# Substitutions in a minibinder against a Rap1a immunity protein domain

The starting design is a helical, 94-residue minibinder modelled against a bacterial Rap1a immunity protein domain-containing protein. All structures and binding outcomes described here are computed predictions, and none comes from an experiment.

Target sequence: MKRTFLLTIAFLLPFLPLSGQCRAEMWVYGIGTISCEKLIQSVDTGVPGPELNLIVLSWVQGYVSAMSGWIEPMDKTSSNEITYSLDKYCRGNPSETIQVAADNIVGQLWIDNQKRNKP

Starting binder sequence: SEEEEVRELVEEALEYLEEYAPDPEDVELAREAFEEVEAAEGLTPEAAIEVLDVFSSRLLRKAGRTSSGDVRFRALMAAFLLMYIKDEIEELLE

The predicted pose of the binder on its target:
């Protein structure tokens, strides 16, 4: 490579990576990105157990709450119903993420509402 | 007949995919899957439910992977509508 080209690239490289990094800030999806398998292992073995289980449940509750304003009217649900649905989905779909499981729960609540309001 | 009711629901599902699916390829893949099942064993409620499960799960995964709000919304709506049709077909088994 020519020295002039190398100096130009070196001068621009800090801006290109920094620009990409600044614009592509990590979302805090934290627990929503873990696999269903990790949740089910925690439930079944008790390790890490209640702390992880509660964090996941709280994340899913927040997700469903936010989605209720974006996806048409959904049936109301409860903490116990979310826990049941999350456990059921994740046991059948261990490779899926918690976010996909939460989307499935949102979908079911939307369907339940549609069927209740069916003429 | 039961098979005719299932066929009507499958056609409705394909129409929802045409309207909402973010990738047109998914519409054709779903159509081919339903046609293959029909040719092999007939369009039973159980067979149609299986295809609907495959494609609704595929759409949920697409929604979870994208950073595009439009693609996510379309994939979720398509998935939810297929899940709705699946529930309708499941009622035929009750």
């Amino acid at each position: 490579m020519k020295r002039t080209f190398l100096l130009t690239i070196a001068f621009l490289l800090p801006f290109l990576p920094l620009s990409g990094q600044c614009r592509a800030e990590m979302w805090v999806y934290g627990i929503g990105t873990i696999s269903c398998e990790k949740l089910i292992q925690s439930v079944d073995t008790g390790v890490p157990g209640p702390e992880l289980n509660l964090i996941v449940l709280s994340w899913v509750q927040g997700y469903v709450s936010a989605m209720s304003g974006w996806i048409e009217p959904m049936d109301k649900t409860s903490s116990n119903e979310i826990t049941y649905s999350l456990d059921k989905y994740c046991r059948g779909n261990p490779s899926e993420t918690i976010q996909v499981a939460a989307d499935n729960i949102v979908g079911q609540l939307w369907i339940d509402n549609q069927k209740r309001n069916k003429p | 007949s039961e098979e005719e009711e299932v066929r009507e629901l499958v056609e409705e599902a394909l129409e929802y995919l045409e309207e909402y699916a973010p990738d047109p390829e998914d519409v054709e893949l779903a159509r081919e899957a339903f046609e293959e099942v029909e040719a092999a064993e007939g369009l039973t409620p159980e067979a149609a439910i299986e295809v609907l499960d495959v494609f609704s799960s595929r759409l949920l995964r697409k929604a979870g992977r994208t950073s595009s709000g439009d693609v996510r919304f379309r994939a979720l709506m398509a998935a939810f509508l297929l899940m709705y049709i699946k529930d309708e077909i499941e009622e035929l088994l009750e």

The binder sits on the target mainly through helix 4. At one end, its R72 forms a hydrogen bond with target Y63 and a salt bridge with target D103. Binder F73, L76, F80, M83 and Y84 cover a surface that includes target W70, I71, G107, W110 and I111. At the other end, binder D87, E88 and E91 face target K115 and K118. From helix 3, L60 rests on target N104 and R61 pairs with target E96.

Each variant is compared with the baseline, the best design so far, which is initially the starting design.

## F80->S + Y84->F

Owing to F80->S + Y84->F, the complex is predicted to weaken greatly, and no reliable pose emerges. Binder F80 ordinarily covers target I71, V106, G107 and W110, a nonpolar patch that serine probably cannot fill. The hydroxyl of binder Y84 is lost at the same time, so the effects cannot be separated.

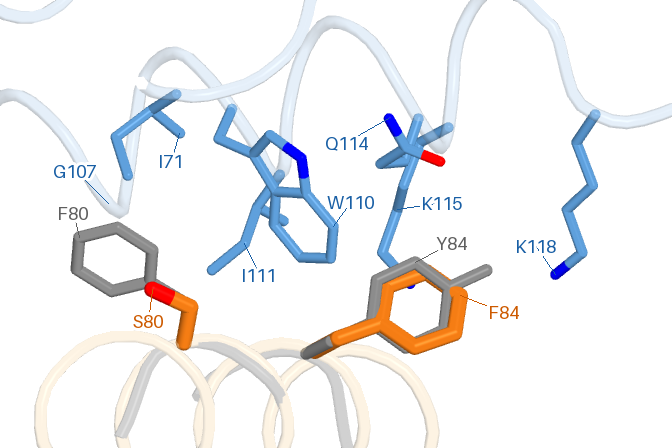
F80->S + Y84->F overlaid on the earlier pose near target I71, W110 and K115, with old side chains gray, new ones orange and target residues blue. The close-ups each come from a single predicted structure, whose polar contacts are dashed; a bond that most other predictions lack is treated as absent in the text.

## F80->T + M83->H

Once F80->T + M83->H is introduced, the modelled interaction weakens sharply and the binder's placement becomes uncertain. Both original side chains meet target G107, where the absence of a side chain leaves room for bulky partners. Threonine and histidine are more polar and plausibly suit this hydrophobic surface less well.

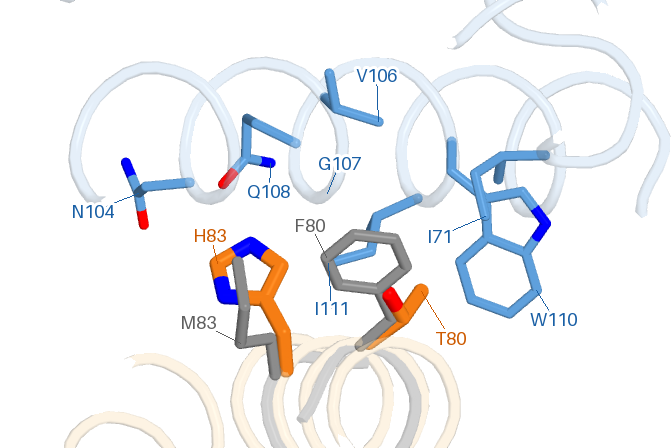
F80->T + M83->H overlaid on the earlier pose near target G107, W110 and I111.

## L76->I + M83->W

The next variant, L76->I + M83->W, is predicted to bind far more loosely than the baseline and has no dependable pose. In the baseline, binder L76 lies against target D103, and M83 against target G107 and I111. Both replacements are hydrophobic, suggesting a problem of shape: isoleucine branches near the backbone, and tryptophan is much bulkier than methionine.

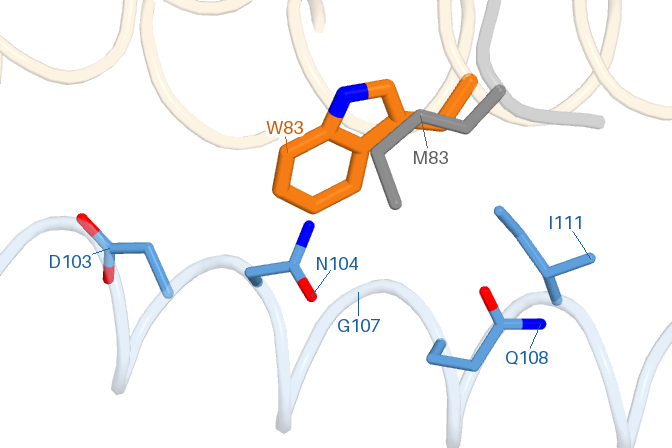
M83->W beside target G107, Q108 and I111.

## R72->W + F80->K + Y84->F

Carrying R72->W + F80->K + Y84->F, the binder is expected to bind much worse than the baseline and cannot be placed with confidence. Tryptophan cannot reproduce the salt bridge from binder R72 to target D103, while lysine would bring a charge onto the nonpolar patch under binder F80. Either could be costly.

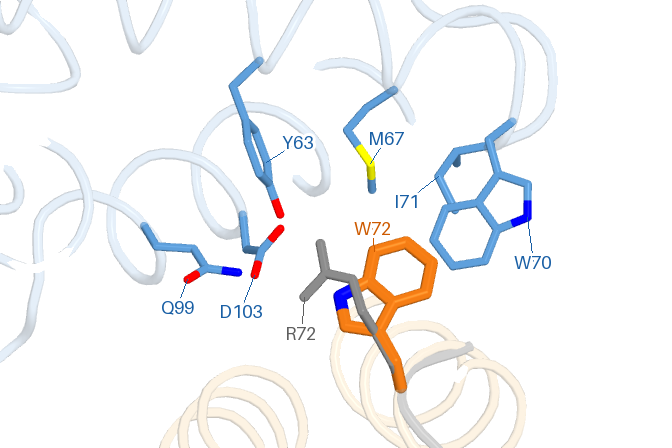
R72->W overlaid on the earlier pose near target Y63, W70 and D103.

## R72->L + M77->Q + E88->R

Owing to R72->L + M77->Q + E88->R, the computed complex becomes far weaker, with no trustworthy pose. Leucine lacks the polar groups that engage target Y63 and D103, and arginine reverses a charge formerly paired with target K115 and K118. Binder M77 only grazes target W110, so its replacement may matter less.

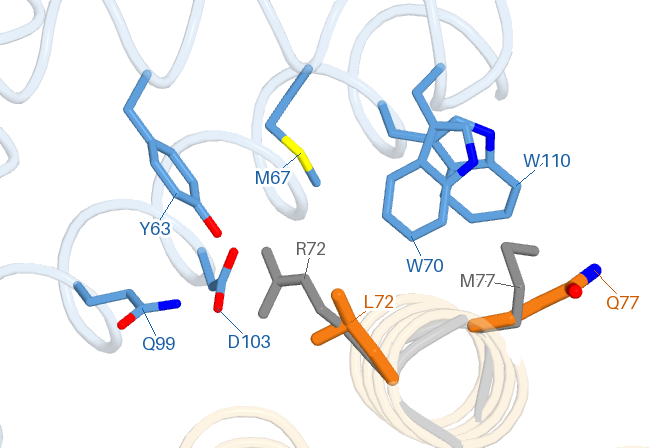
R72->L + M77->Q overlaid on the earlier pose near target Y63, D103 and W110.

## R72->G + F73->M

Once R72->G + F73->M is introduced, the predicted interaction weakens and the pose shifts. Glycine gives up the bonds to target Y63 and D103 and may also loosen the helix. Where binder F73 rested on target W70, methionine only brushes target I71.

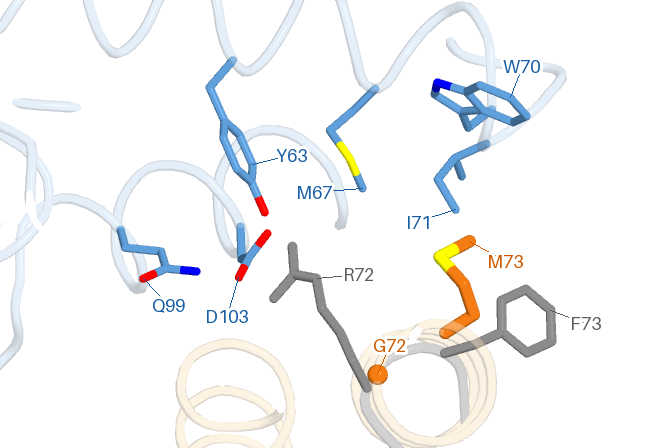
R72->G + F73->M beside target Y63, W70, I71 and D103.

## A39->S + L76->Y + E88->R

The variant under evaluation is A39->S + L76->Y + E88->R, a much looser predicted binder than the baseline, with an unresolved pose. Binder A39, in helix 2, has no lasting target contact. Tyrosine may crowd the site beside target D103, and arginine may repel target K115 and K118.

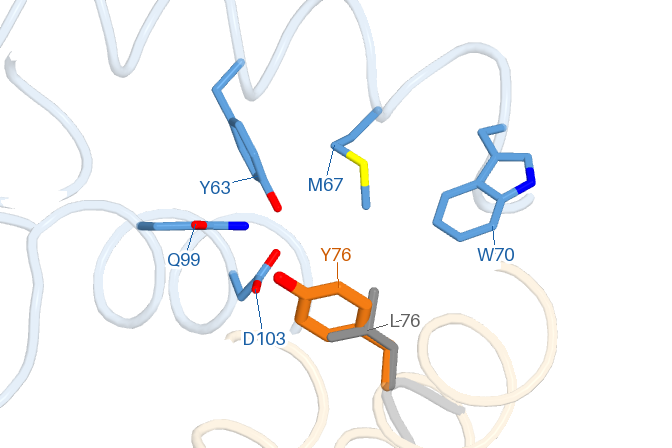
L76->Y overlaid on the earlier pose near target M67, W70 and D103.

## R61->M + L76->I

Carrying R61->M + L76->I, the binder is computed to bind far worse and finds no convincing placement. Methionine cannot keep the salt bridge to target E96. Isoleucine favors helices less than leucine and may fit differently against target D103, although its effect is again not isolated.

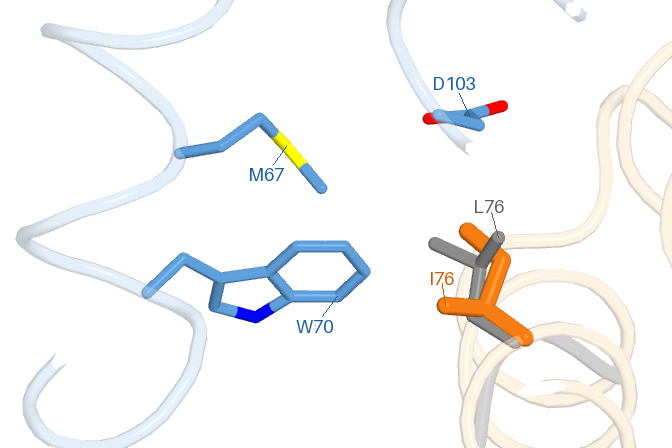
L76->I overlaid on the earlier pose near target M67, W70 and D103.

## R72->Y + L76->T + E88->Y

Owing to R72->Y + L76->T + E88->Y, the modelled complex weakens severely and its geometry is uncertain. The tyrosines remove charged partners for target D103 at one end of the interface and target K115 and K118 at the other. Threonine probably also offers less packing surface than binder L76.

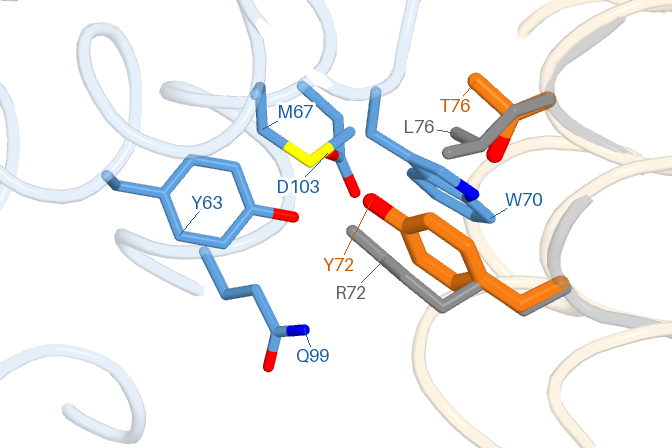
R72->Y + L76->T overlaid on the earlier pose near target Y63, W70 and D103.

## R72->P + F80->M + D87->E

Once R72->P + F80->M + D87->E is introduced, predicted binding falls steeply, leaving no credible pose. Proline removes the arginine that engages target Y63 and D103 and may distort helix 4. Methionine replaces the ring beside target W110, while glutamate lengthens the acid facing target K115.

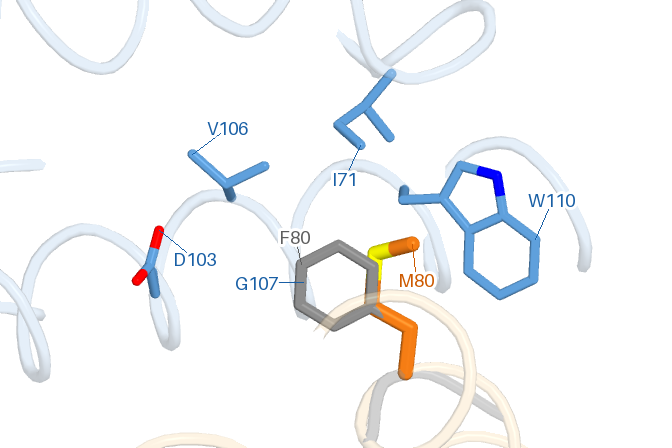
F80->M overlaid on the earlier pose near target I71, V106, G107 and W110.

## G64->S + G69->L + F73->K

Here the variant is G64->S + G69->L + F73->K, and it is predicted to bind more tightly than the baseline. Binder L69 reaches target A24, where glycine made no stable contact, plausibly extending the interface. Binder K73 retains the packing against target W70, and S64 lightly touches target Q99 and V100. This variant becomes the baseline.

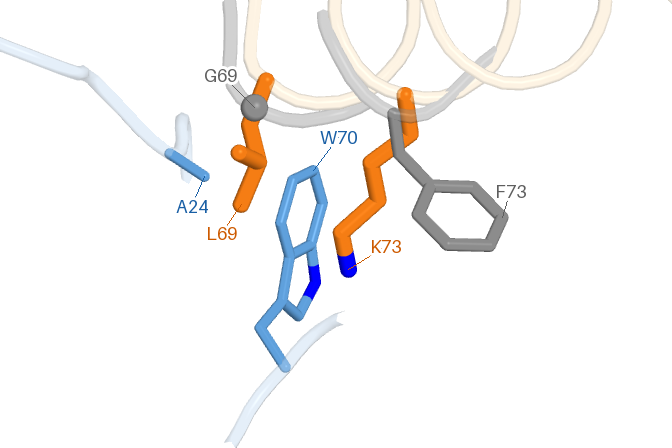
G69->L + F73->K beside target A24 and W70.

## V37->I + D87->Q

Carrying V37->I + D87->Q, the binder is expected to bind better than the baseline. Binder D87 only skims target Q108, I111 and K115, whereas the longer glutamine hydrogen-bonds to Q108 and lies against I111. This is the likelier source of the gain, since binder position 37 stays off the interface. Both substitutions are carried forward.

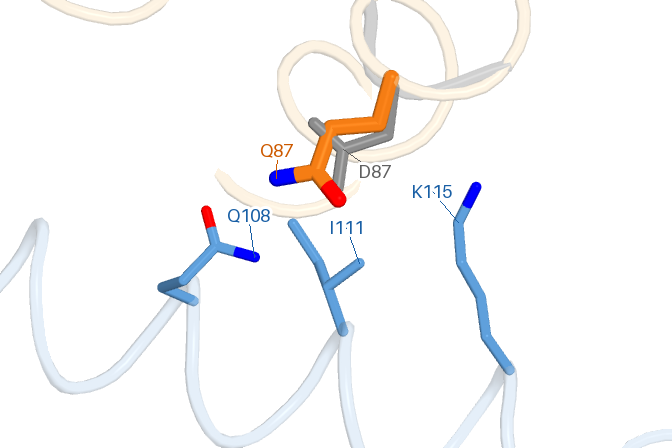
D87->Q near target Q108, I111 and K115, with the old binder overlaid on the new pose.

## R61->S + Y84->F

Owing to R61->S + Y84->F, the predicted complex weakens. Serine loses the salt bridge to target E96, keeping only glancing contacts. Binder F84 still meets target I111 and K115 and adds target L7, so the missing charge pair is the more evident explanation, though the lost hydroxyl may contribute.

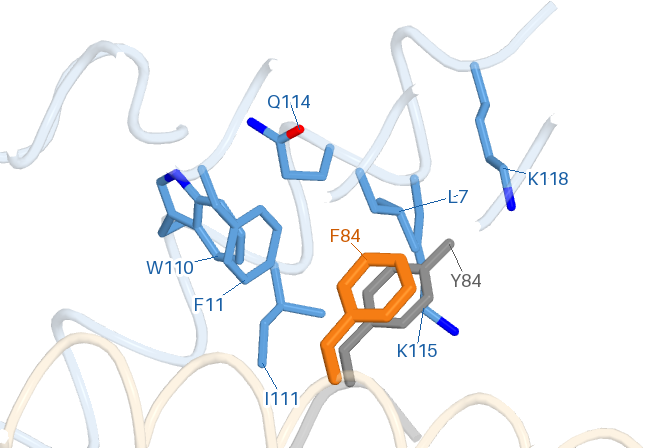
Y84->F beside target L7, I111 and K115.

## E3->D + E11->R + L81->K

Once E3->D + E11->R + L81->K is introduced, the modelled interaction strengthens. None of the new residues contacts the target steadily, and binder L81 had only grazed target W110, so direct contacts do not explain the result. Elsewhere, binder K73 gains a hydrogen bond to the target W70 backbone and packing against target I71. Binder M77 settles on target W110, while E88 loses its salt bridge to target K115. All three substitutions enter the baseline.

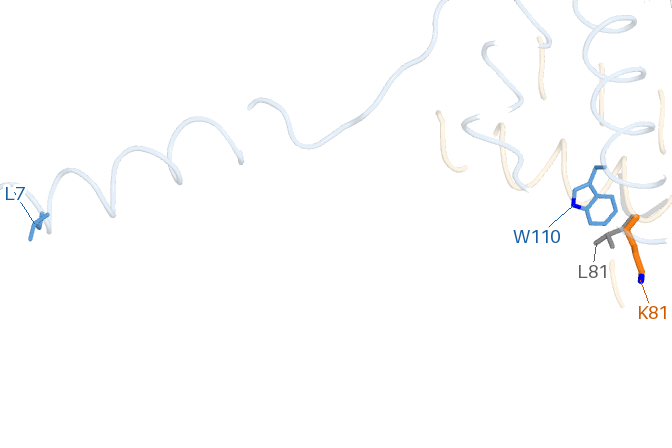
L81->K with target L7 and W110.

## S64->G + K73->F + Q87->D

The variant S64->G + K73->F + Q87->D, which restores three starting residues, is a looser predicted binder than the baseline. Phenylalanine still covers target W70 and I71 but cannot donate the hydrogen bond to the backbone. Aspartate pairs with target K115 yet gives up target Q108 and I111, and binder L60 leaves target V100. The new salt bridge apparently does not offset these losses.

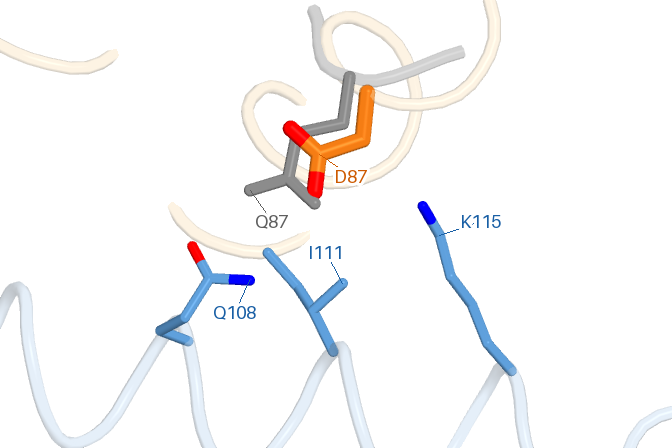
Q87->D beside target Q108, I111 and K115.

## L29->I + S64->G + L69->G

Carrying L29->I + S64->G + L69->G, the binder is computed to bind worse than the baseline. Binder L69 now spans target A24, E25, M26 and W70, and glycine leaves only faint contacts there. The two glycines may also make their helices more flexible. Binder position 29 has no persistent target contact in either design.

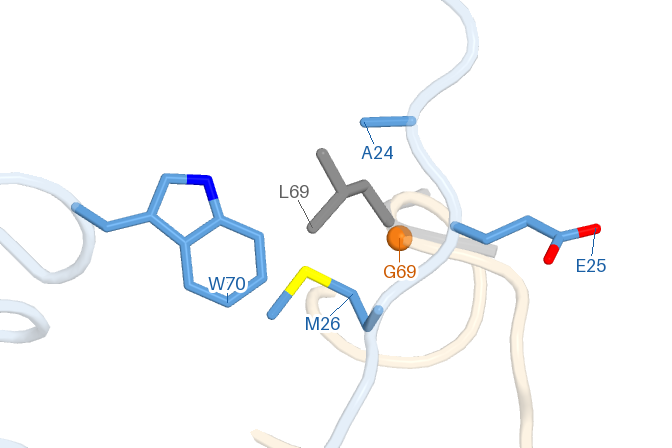
L69->G beside target A24, E25, M26 and W70.

## R72->M + Q87->F + E91->K

Owing to R72->M + Q87->F + E91->K, the complex is predicted to weaken greatly. Methionine preserves packing against target M26 and W70 but not the bonds to target Y63 and D103. Phenylalanine forfeits the hydrogen bonds to target Q108 and K115, and K115 also loses its salt bridge with binder E91 and its contact with binder Y84. Nonpolar contact seems a poor replacement for these polar pairings.

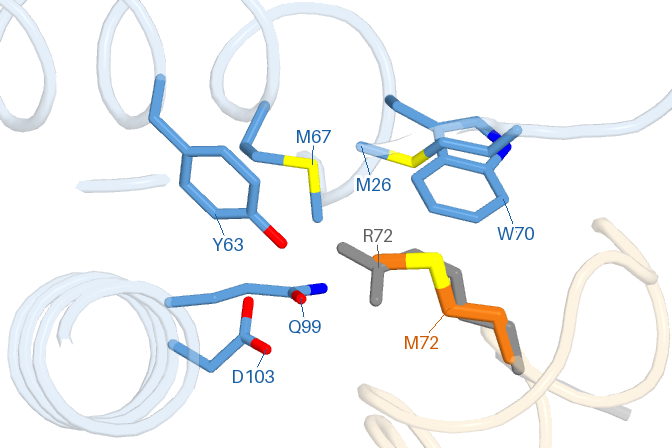
R72->M beside target M26, Y63, W70 and D103.

## S64->L + Q87->W

Once S64->L + Q87->W is introduced, the computed interaction becomes far weaker. Leucine gains packing against target Q99 and V100, and binder S67 meets target E25, but binder L60 and R61 lose target V100 and E96, respectively. Tryptophan lies on target K115 and K118 without glutamine's hydrogen bonds. The added bulk may displace more useful contacts.

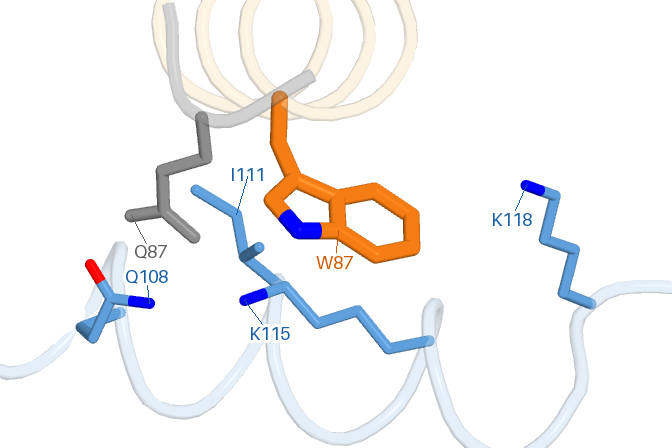
Q87->W beside target Q108, I111, K115 and K118.

## T66->D + Y84->Q + E91->Q

With T66->D + Y84->Q + E91->Q under evaluation, predicted binding is much looser than in the baseline. Binder Y84 spans target W110, I111, Q114 and K115, of which glutamine keeps only I111. Neutral Q91 loses the salt bridge to target K115, and binder loop position 66 loses a slight contact with target M26. The helix 4 losses probably dominate.

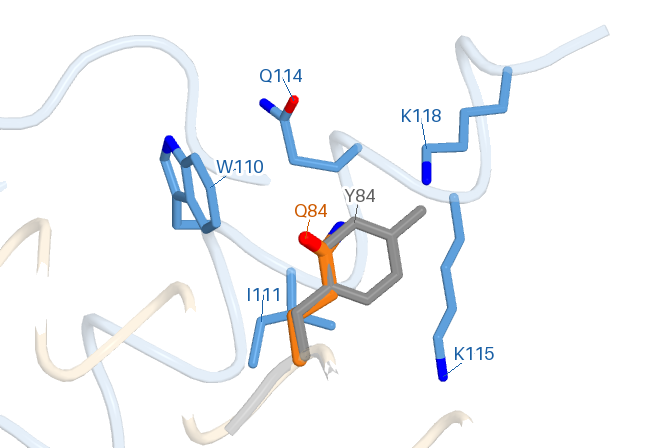
Y84->Q beside target W110, I111, Q114 and K115.

## The final design and what the predictions favor

The best design overall carries E3->D + E11->R + V37->I + G64->S + G69->L + F73->K + L81->K + D87->Q. It is predicted to bind far better than the starting design, with a confidently modelled interface.

Final binder sequence: SEDEEVRELVREALEYLEEYAPDPEDVELAREAFEEIEAAEGLTPEAAIEVLDVFSSRLLRKASRTSSLDVRKRALMAAFKLMYIKQEIEELLE

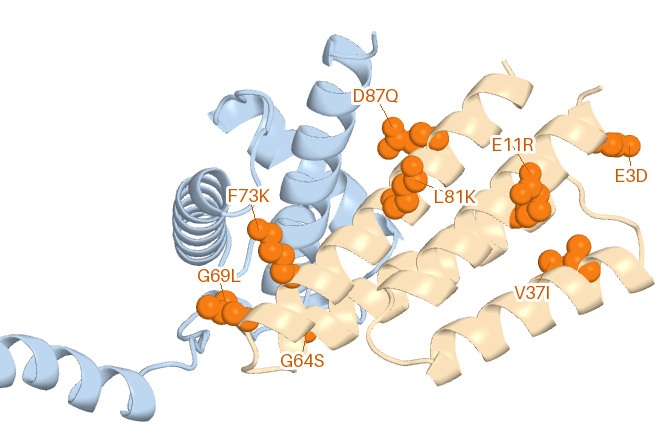
The whole final complex, with the target pale blue, the binder pale orange and side chains that differ from the start as orange spheres.

Because every variant combines substitutions, preferences at single positions are inferences. The predictions favor a hydrophobic center on binder helix 4: leucine at 76, methionine at 77 and 83, and aromatic rings at 80 and 84, together covering target I71 and the helix face from D103 to K115. Leucine at binder position 69 extends this surface to the target loop at A24 to M26.

Around that center, they favor matched polar partners. Binder R72 engages target Y63 and D103, R61 pairs with target E96, K73 reaches the target W70 backbone, and Q87 bonds to target Q108 and K115. Acids at binder positions 88 and 91 complement target K118 and K115.

The predictions disfavor small or charged residues at binder position 80, loss of arginine at 61 or 72, and positive charges facing the target lysines. They also argue against isoleucine, threonine or tyrosine at 76, glycine at 69, and extra bulk at 64, 83 or 87.